# Antibody Fv variants against an SCP2 domain-containing protein

The target is an SCP2 domain-containing protein from Gammaproteobacteria.

Target sequence: MKMTLLLIALGLKLQANALLDQSFRKKIRHINRIVVIKTADGKHSYSYLFRNNMIFCHPGSNKHATVELIWADPEKALQVMLSNEQLDTFSAMGKGELVIKGNFQDALWFTDIAT

Starting Fv, numbered sequentially along each chain: VH: QVQLVQSGAEVKKPGSSVKVSCKASGGSISNEMISWVRQAPGQGLEWMGWILPAANFTNYAQKFQGRVIITADESSNTAYMELNSLKSEDTAVYYCAKYQLGIYEGDYFYPVLFADIWGQGTMVTVSS VL: DIVLTQTPLSLPVSLGDQASISCRSSQSLVNSGGNSNLHWYLQKPGQSPKLLIYKVSNRFSGVPDRFSGSGSGTDFTLKISRVEAEDLGVYFCSQAGPSLRPTFGAGTKLELK

A model of the two together, with the target as the first chain:
Amino acid sequence: MKMTLLLIALGLKLQANALLDQSFRKKIRHINRIVVIKTADGKHSYSYLFRNNMIFCHPGSNKHATVELIWADPEKALQVMLSNEQLDTFSAMGKGELVIKGNFQDALWFTDIAT
Amino acid sequence: QVQLVQSGAEVKKPGSSVKVSCKASGGSISNEMISWVRQAPGQGLEWMGWILPAANFTNYAQKFQGRVIITADESSNTAYMELNSLKSEDTAVYYCAKYQLGIYEGDYFYPVLFADIWGQGTMVTVSS
Amino acid sequence: DIVLTQTPLSLPVSLGDQASISCRSSQSLVNSGGNSNLHWYLQKPGQSPKLLIYKVSNRFSGVPDRFSGSGSGTDFTLKISRVEAEDLGVYFCSQAGPSLRPTFGAGTKLELK
């Protein structure tokens, strides 16, 4: 439940930044990427679609994702994502708490724009 | 193949600053982790910090926090390390190095973090 | 930070000898995937360090098969089956674990008797 709310809130934050923040709009200009965040148990997933300088979101996975960020544990995902620290995200990858499937450069870019 | 070429040797007085450059060729630094490692004469390797330009992110060793500034200029494909308030114990060869962030096994990316390409080193001598 | 302790610090050899260098870490280097991110570098006299072995036992491109690495957890070993003149120099083990903060062993100088 808390994990689902966090994923929705992230989508709203990204959409608000796309409307209100010129610096953020430069970072997403001409980007066509689909990012999925999900948990390994399959109980939580959310998709963030970047196209035409806009951001669309939907619950669930997307088979056209360019990258998937897969968290082993929803509680750890909450802790790391709420810290809003990029170093915590990279450390989670090193520990195997976060697994990256697909294009790592898209994951790296996403971590920059999401914080 | 990426190559890293560093600026030339420098002689500095205590209390001054040094800025060493590390120019990449054969590839862009934008998506690379560029690290700075120093080696005092006759001693081992000491990590100072790294920059990851694509994530807009730097990390410094605690010993150097507050004295070191690592930057990257993507237009010139060059990373920089500036060390302030120099002391005689800062006399060392300063290396830049490209870290491999990880490897793919199938579609999955696994972080590994090893330095696969090193610059030639820059001798910085700090003496009165 | 994770401390890496190398032994010996100096290893005199004759050409053709087998050489063995130990690296012990202050903490286990095993990640959740069961891998240990422990690496070995060689610094020849007057040169920059160069990668030899990554992830305990994987030889980097161009590294001769007389070099081998082994170990797990906290105890790691680099072996050279038959030392050649080009192998002389200082060997460093290194890790950059989940904290993304590299540390290095103090080095082992491989030198002629």
């Amino acid at each position: 439940m808390k994990m689902t709310l966090l994923l929705i809130a992230l989508g709203l934050k990204l959409q608000a930044n796309a409307l209100l923040d010129q610096s953020f709009r430069k970072k997403i200009r001409h980007i066509n990427r689909i990012v999925v965040i999900k948990t390994a148990d399959g109980k939580h997933s959310y998709s963030y679609l970047f196209r035409n300088n806009m951001i669309f979101c939907h619950p669930g996975s997307n088979k056209h994702a360019t990258v998937e960020l897969i968290w082993a544990d929803p509680e750890k995902a909450l802790q790391v994502m709420l810290s809003n620290e990029q170093l915590d995200t990279f450390s989670a990858m090193g520990k195997g708490e976060l697994v990256i499937k697909g294009n790592f450069q898209d994951a790296l870019w996403f971590t920059d724009i999401a914080t | 193949q990426v190559q890293l070429v560093q600026s030339g040797a420098e002689v500095k007085k205590p209390g001054s600053s040094v800025k060493v450059s590390c120019k990449a060729s054969g590839g862009s630094i934008s998506n690379e982790m560029i690290s700075w490692v120093r080696q005092a004469p006759g001693q081992g390797l000491e990590w100072m910090g790294w920059i990851l330009p694509a994530a807009n992110f730097t990390n410094y060793a605690q010993k150097f926090q507050g004295r070191v500034i690592i930057t990257a200029d993507e237009s010139s494909n060059t990373a920089y390390m500036e060390l302030n308030s120099l002391k005689s114990e800062d006399t060392a060869v300063y290396y830049c190095a490209k870290y491999q962030l990880g490897i793919y096994e199938g579609d999955y990316f696994y972080p590994v973090l090893f330095a696969d390409i090193w610059g030639q080193g820059t001798m910085v001598t700090v003496s009165s | 930070d994770i401390v890496l302790t190398q032994t010996p610090l100096s290893l005199p050899v004759s050409l053709g000898d087998q050489a063995s260098i130990s690296c012990r870490s202050s903490q286990s280097l095993v990640n959740s995937g069961g891998n240990s991110n422990l690496h070995w570098y060689l610094q020849k006299p007057g040169q920059s360090p160069k990668l030899l072995i990554y992830k305990v036992s994987n030889r980097f491109s161009g590294v001769p098969d007389r070099f081998s690495g082994s170990g797990s957890g906290t105890d790691f070993t680099l072996k050279i089956s038959r030392v050649e003149a080009e192998d002389l120099g200082v060997y460093f083990c290194s890790q950059a674990g989940p904290s993304l903060r590299p540390t290095f062993g103090a080095g082992t100088k491989l030198e002629l008797k």

All structures and outcomes here are computational predictions, and none is a laboratory measurement.

## The VH and VL loops around target residues 86–112

VH A55S+F109L with VL N31R+S32G sharply decreases predicted affinity. In the starting design, VH Ala55 hydrogen-bonds through its backbone to target Gln86, VH Phe109 rests against target Ile100 and Phe104, and VL Ser32 bonds to the backbone of target Lys95. The variant cannot be placed reliably on the target, so the cause is unclear, and the start remains the incumbent.

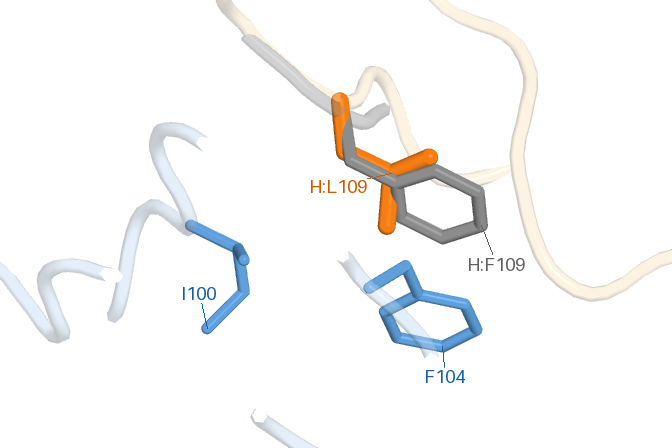
VH F109L beside target Ile100 and Phe104, with the old side chain gray, the new one orange and target residues blue. These views use one predicted model apiece and draw its polar contacts as dashes; the discussion ignores those that don't recur across predictions.

VH F57L with VL L100I is computed to be favorable and becomes the incumbent. VH Leu57 keeps target Gln86 and Leu87 but leaves Phe90, which VL Ile100 still touches. VH Trp50 and Asn59 now reach target Leu87, while VH Ala54 loses target Leu108. The smaller leucine may let its neighbors settle around the helix, although neither change is tested alone.

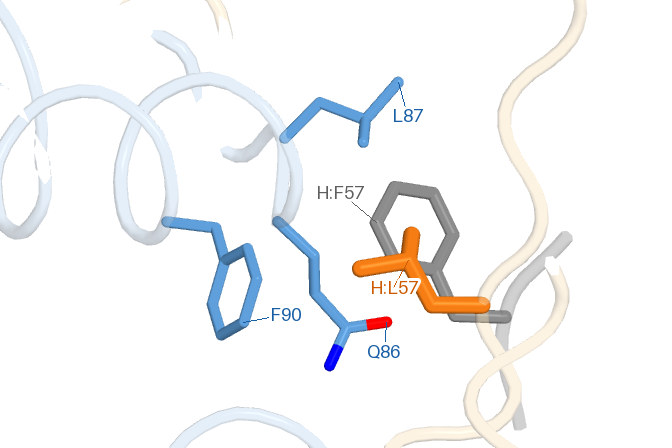
VH F57L with target Gln86, Leu87 and Phe90.

With VH F109W and VL S99Y, predicted affinity rises, and both changes are carried forward. VH Trp109 preserves the backbone bond to target Ile100 and the packing against Ile100 and Phe104. Where VL Ser99 only grazed target Ser91, the tyrosine lies against target Lys95, plausibly along its aliphatic stem. This may outweigh the contact lost between VH Pro111 and target Met93.

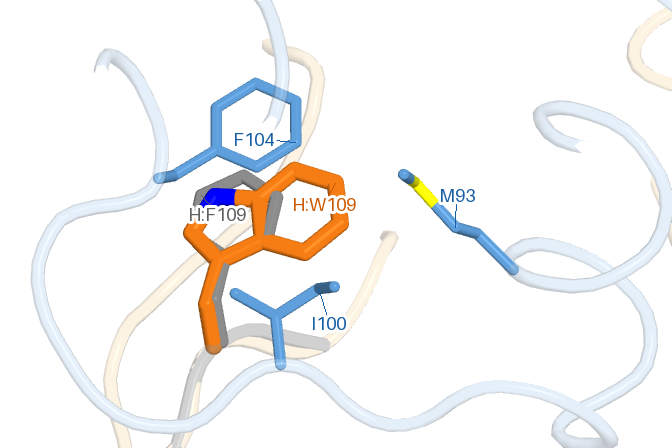
VH F109W with target Met93, Ile100 and Phe104.

VH W109V with VL S32Q is computed to be unfavorable. VH Val109 keeps the tryptophan's partners, while VL Gln32 moves its hydrogen bond from target Gly96 to Lys95 and adds contact with Glu97. These contacts do not explain the decline, though valine may cover the hydrophobic patch less fully.

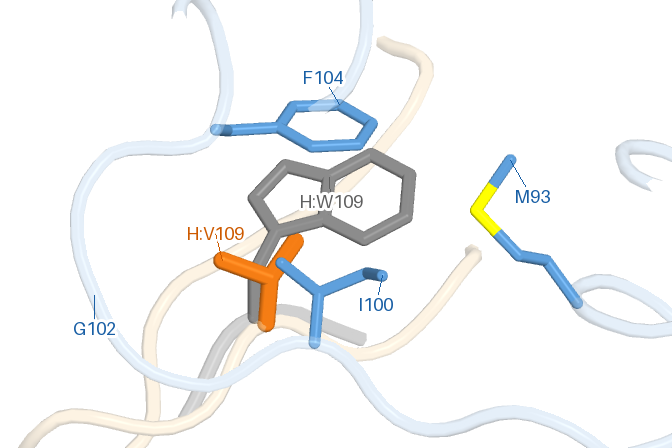
VH W109V with target Met93, Ile100, Gly102 and Phe104.

VH A55L+P111L with VL S32L+P98L is predicted to be advantageous, giving a new incumbent. VH Leu55 trades alanine's backbone bond to target Gln86 for packing across Gln86, Phe90, Leu108, Thr111 and Asp112. VH Leu111 settles onto target Met93 and Gly94, which proline only brushed.

VL Leu32 replaces serine's bond to target Gly96 with a backbone bond to Lys95 and lies against Gly96 and Glu97. VL Leu98 stays on target Lys95 and gains a backbone bond to Ser91. Elsewhere, VH Asn31 now bonds to target Gln105, and VH Trp109 reaches target Met93. Greater burial of nonpolar surface probably contributes, but no single leucine can be credited.

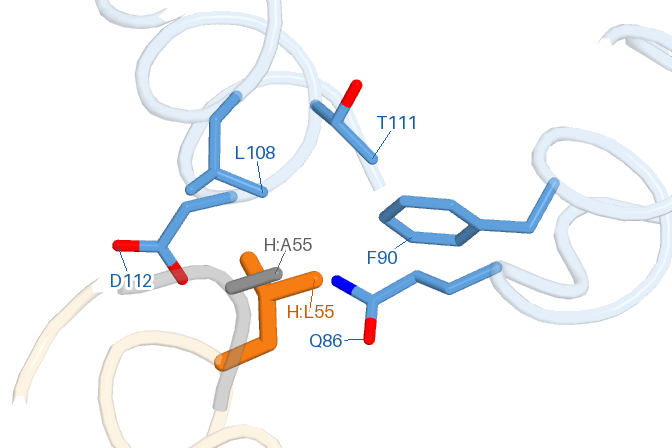
VH A55L with target Gln86, Phe90, Leu108, Thr111 and Asp112.

## The target strand at Val99–Lys101 and its surroundings

Predicted affinity falls steeply with VH Y104R+W109Y+Y110N and VL I100L. VH Tyr104 bonded to the backbones of target Gly102 and Phe104, but arginine holds only Gly102. VH Tyr109 loses target Met93, VH Asn110 leaves target Val99, and VL Leu100 keeps isoleucine's contacts. The damage therefore seems to lie in CDR-H3.

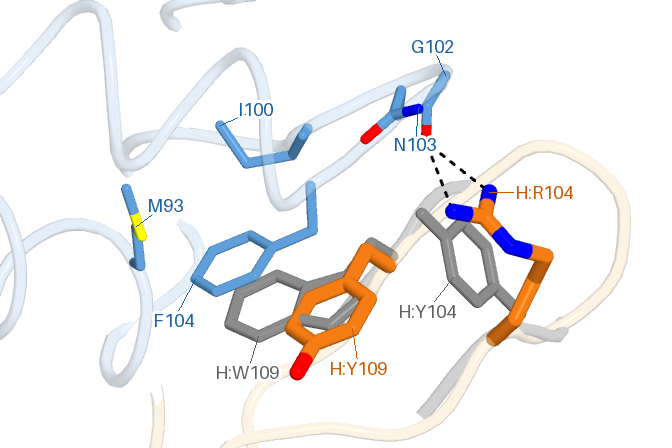
VH Y104R+W109Y with target Met93, Ile100, Gly102, Asn103 and Phe104.

VH N31Y+W109M decreases predicted affinity. VH Tyr31 still touches target Gln105 and Leu108 but lacks asparagine's hydrogen bond to Gln105. VH Met109 retains the backbone bond and contact with target Phe104, yet no longer packs against Met93 or Ile100. Either loss could be responsible.

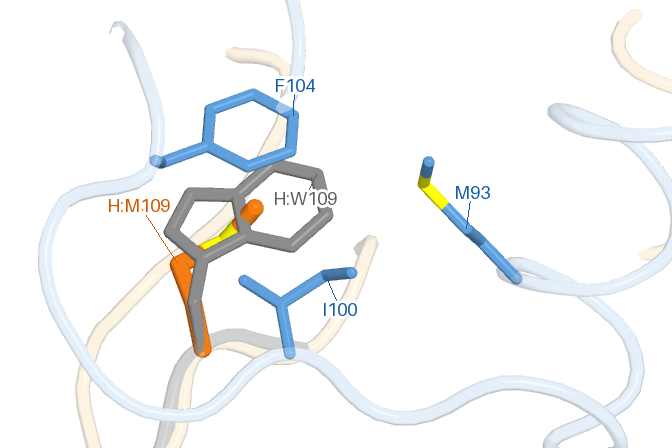
VH W109M with target Met93, Ile100 and Phe104.

VH Y108E with VL L98W is predicted to be severely damaging. VH Glu108 keeps tyrosine's partners, target Val99 and Lys101, and VH Asp107 even gains a salt bridge to that lysine. VL Trp98, however, loses the backbone bond to target Ser91. That loss, or the removal of an aromatic face from the strand, may outweigh the new charge pair.

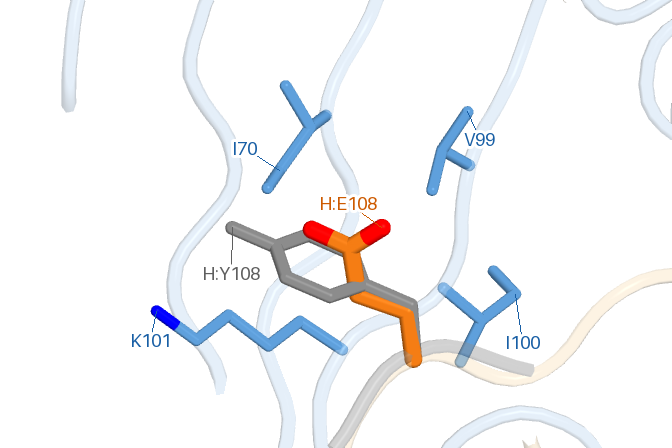
VH Y108E with target Ile70, Val99, Ile100 and Lys101.

## Target Gln86–Lys95 and neighboring contacts

For VH L57K+D107T with VL L32T+Y99M, predicted affinity falls sharply. The incumbent's VH Leu57 touches target Gln86, Leu87 and Phe90, whereas lysine keeps only Leu87. VH Thr107 loses packing with target Lys101, VL Met99 leaves target Lys95, and VH Asn31 disengages. VL Thr32 adds a bond to the target Lys95 backbone but loses Glu97, apparently too little compensation.

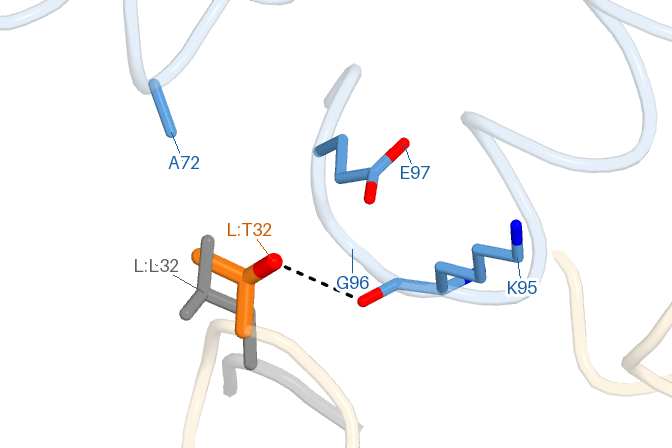
VL L32T with target Ala72, Lys95, Gly96 and Glu97.

VH L57W+Y104E with VL N31F+Y99Q is computed to be highly unfavorable. The changes remove the groups through which VH Tyr104 and VL Asn31 bond to the target backbone, and alter side chains resting on target Leu87 and Lys95. No dependable binding arrangement emerges to show which matters most.

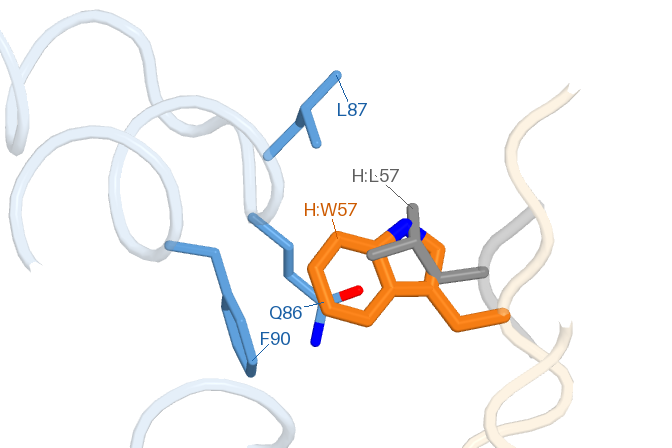
VH L57W with target Gln86, Leu87 and Phe90.

VH W50M+L57Q+D107N+Y108L greatly decreases predicted affinity. On the helix, VH Met50 scarcely reaches target Leu87, and VH Gln57 loses target Gln86 and Phe90. Along the strand, VH Asn107 lacks the backbone bond to target Gly102, and VH Leu108 gives up target Val99. Both regions appear to loosen together.

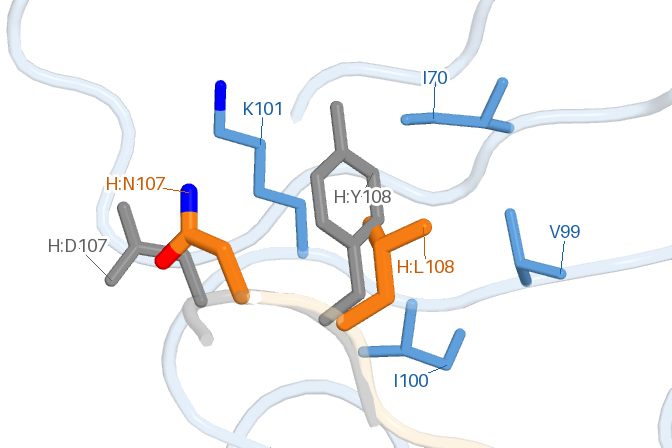
VH D107N+Y108L with target Ile70, Val99, Ile100 and Lys101.

With VH L57Y and VL N31S, predicted affinity falls far below the incumbent's. The modelled complex is too uncertain to define new contacts. Tyrosine may fit poorly where leucine met the helix, or serine may be too short to reproduce asparagine's bond to target Gly94.

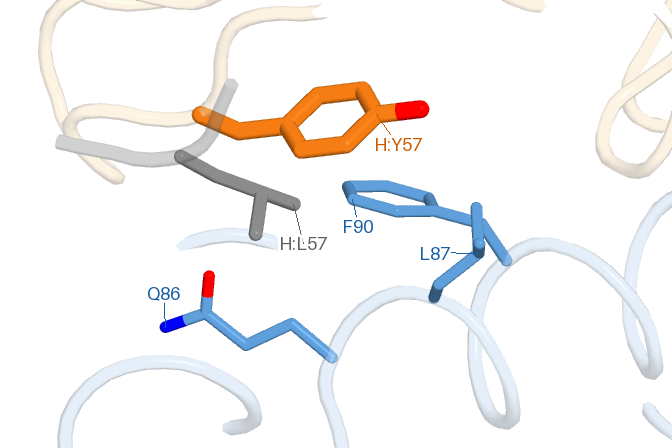
VH L57Y with target Gln86, Leu87 and Phe90.

## Target Phe104–Asp112 and the wider interface

VH N31D+W109F is predicted to be tolerated, with essentially no difference, and the incumbent stays. VH Phe109 reproduces tryptophan's contacts with target Met93, Ile100 and Phe104, suggesting that either ring suffices. VH Asp31 still touches target Gln105 but loses the hydrogen bond and the Leu108 contact. That bond thus looks dispensable, hinting that methionine was the liability in VH N31Y+W109M.

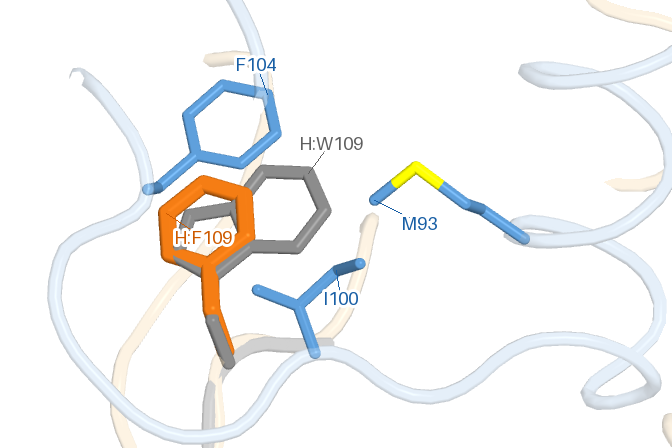
VH W109F with target Met93, Ile100 and Phe104.

VH L55T+L57T+L111I with VL N37H is computed to be strongly unfavorable. VH Thr55 retains only target Asp112, and VH Thr57 exchanges its packing for a hydrogen bond to target Gln86. VH Ile111 adds target Phe90, VL His37 remains peripheral, and VH Tyr104 loses its bonds to the target backbone. Despite scattered gains elsewhere, the short, polar threonines probably leave too much helical surface uncovered.

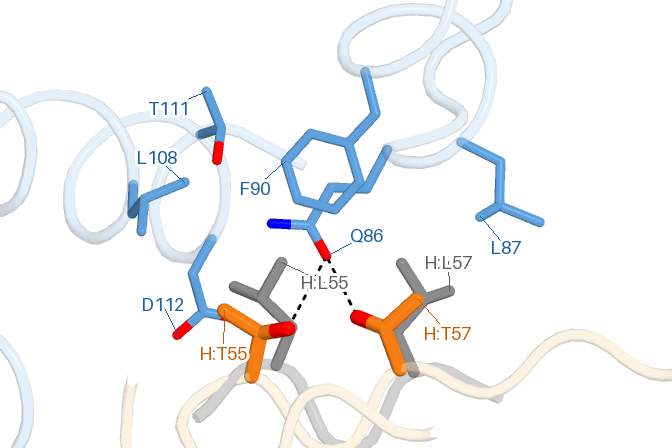
VH L55T+L57T with target Gln86, Leu87, Phe90, Leu108, Thr111 and Asp112.

Predicted affinity decreases markedly with VH L55K+D107W+Y108W+W109I. The Fv has no well-defined placement, so any explanation is tentative. VH Lys55 would bring charge to where leucine met target Phe90 and Leu108, and the adjacent tryptophans could disturb backbone pairing along the strand.

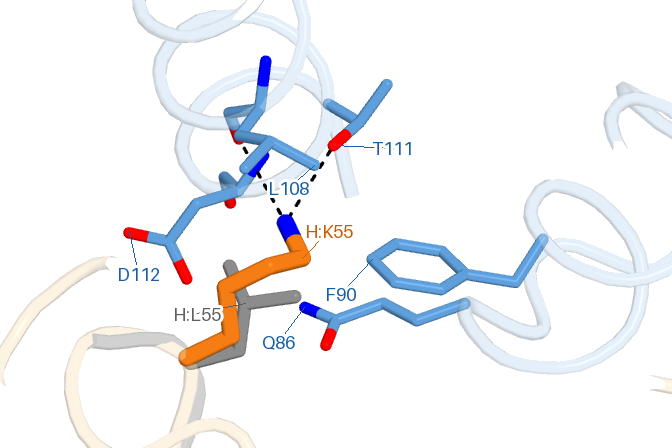
VH L55K with target Gln86, Phe90, Leu108, Thr111 and Asp112.

VH N31K+L52H+L57K+W109I is predicted to be very damaging. VH His52 loses target Phe90, VH Lys57 loses target Leu87 and Phe90, and VH Ile109 loses target Met93. VH Lys31 touches target Gln105 without bonding and leaves Leu108. The shared loss of hydrophobic contact is a likely cause.

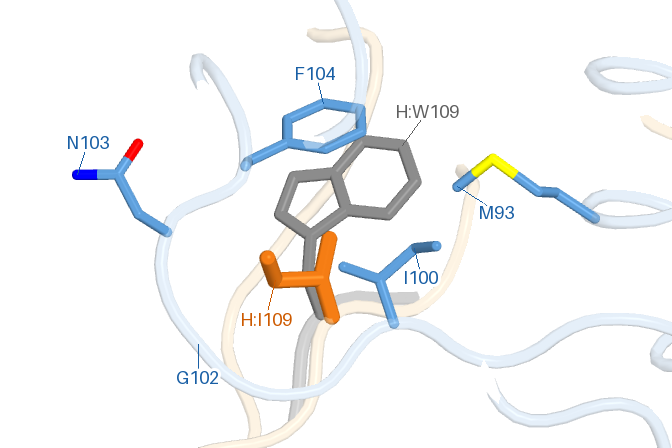
VH W109I with target Met93, Ile100, Gly102, Asn103 and Phe104.

For VH A54K with VL N31Q, predicted affinity falls. VH Lys54 reaches target Leu108, whereas alanine only skimmed Asp112, and VL Gln31 preserves asparagine's contacts with target Gly94 and Lys95. The contacts offer no clear explanation.

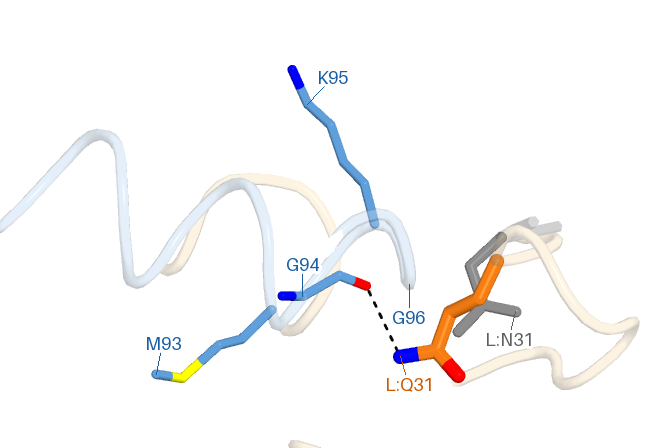
VL N31Q with target Met93, Gly94, Lys95 and Gly96.

## The interface as a whole

The best design carries VH A55L+F57L+F109W+P111L and VL S32L+P98L+S99Y+L100I. Its predicted affinity is far above that of the start, and its interface is modelled with confidence.

Final Fv: VH: QVQLVQSGAEVKKPGSSVKVSCKASGGSISNEMISWVRQAPGQGLEWMGWILPALNLTNYAQKFQGRVIITADESSNTAYMELNSLKSEDTAVYYCAKYQLGIYEGDYWYLVLFADIWGQGTMVTVSS VL: DIVLTQTPLSLPVSLGDQASISCRSSQSLVNLGGNSNLHWYLQKPGQSPKLLIYKVSNRFSGVPDRFSGSGSGTDFTLKISRVEAEDLGVYFCSQAGLYIRPTFGAGTKLELK

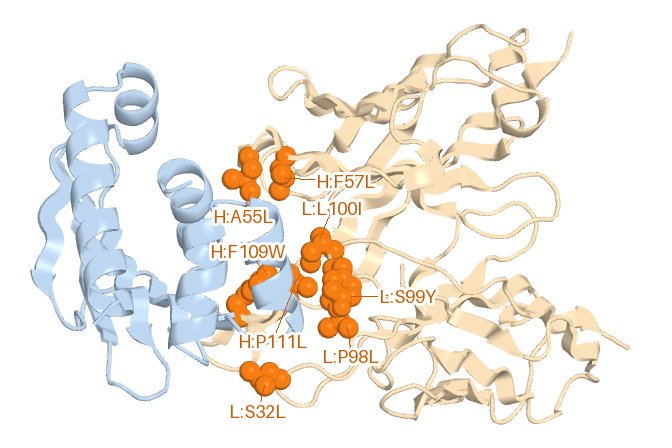
The final complex, with the target pale blue, the binder pale orange and side chains that differ from the start as orange spheres.

On the target helices, the predictions favor medium-sized aliphatic side chains: VH Leu55 and Leu57 around target Leu87, Phe90 and Leu108, VL Ile100 on target Phe90, and VH Leu111 on target Met93. Around target Lys95, they favor packing by VL Leu32, Leu98 and Tyr99, with VL Asn31 bonding to the neighboring backbone.

Along the target strand and the loop after it, they favor tryptophan or phenylalanine at VH 109, tyrosines at VH 104, 108 and 110, and intact backbone pairing by VH 107 and 109.

Changes to avoid, on evidence from combined variants only, are polar or charged residues at VH 55 and 57, tyrosine or tryptophan at VH 57, and nonaromatic residues at VH 104, 108 and 109. An added hydrogen bond or salt bridge does not rescue predicted affinity in variants that give up established contacts.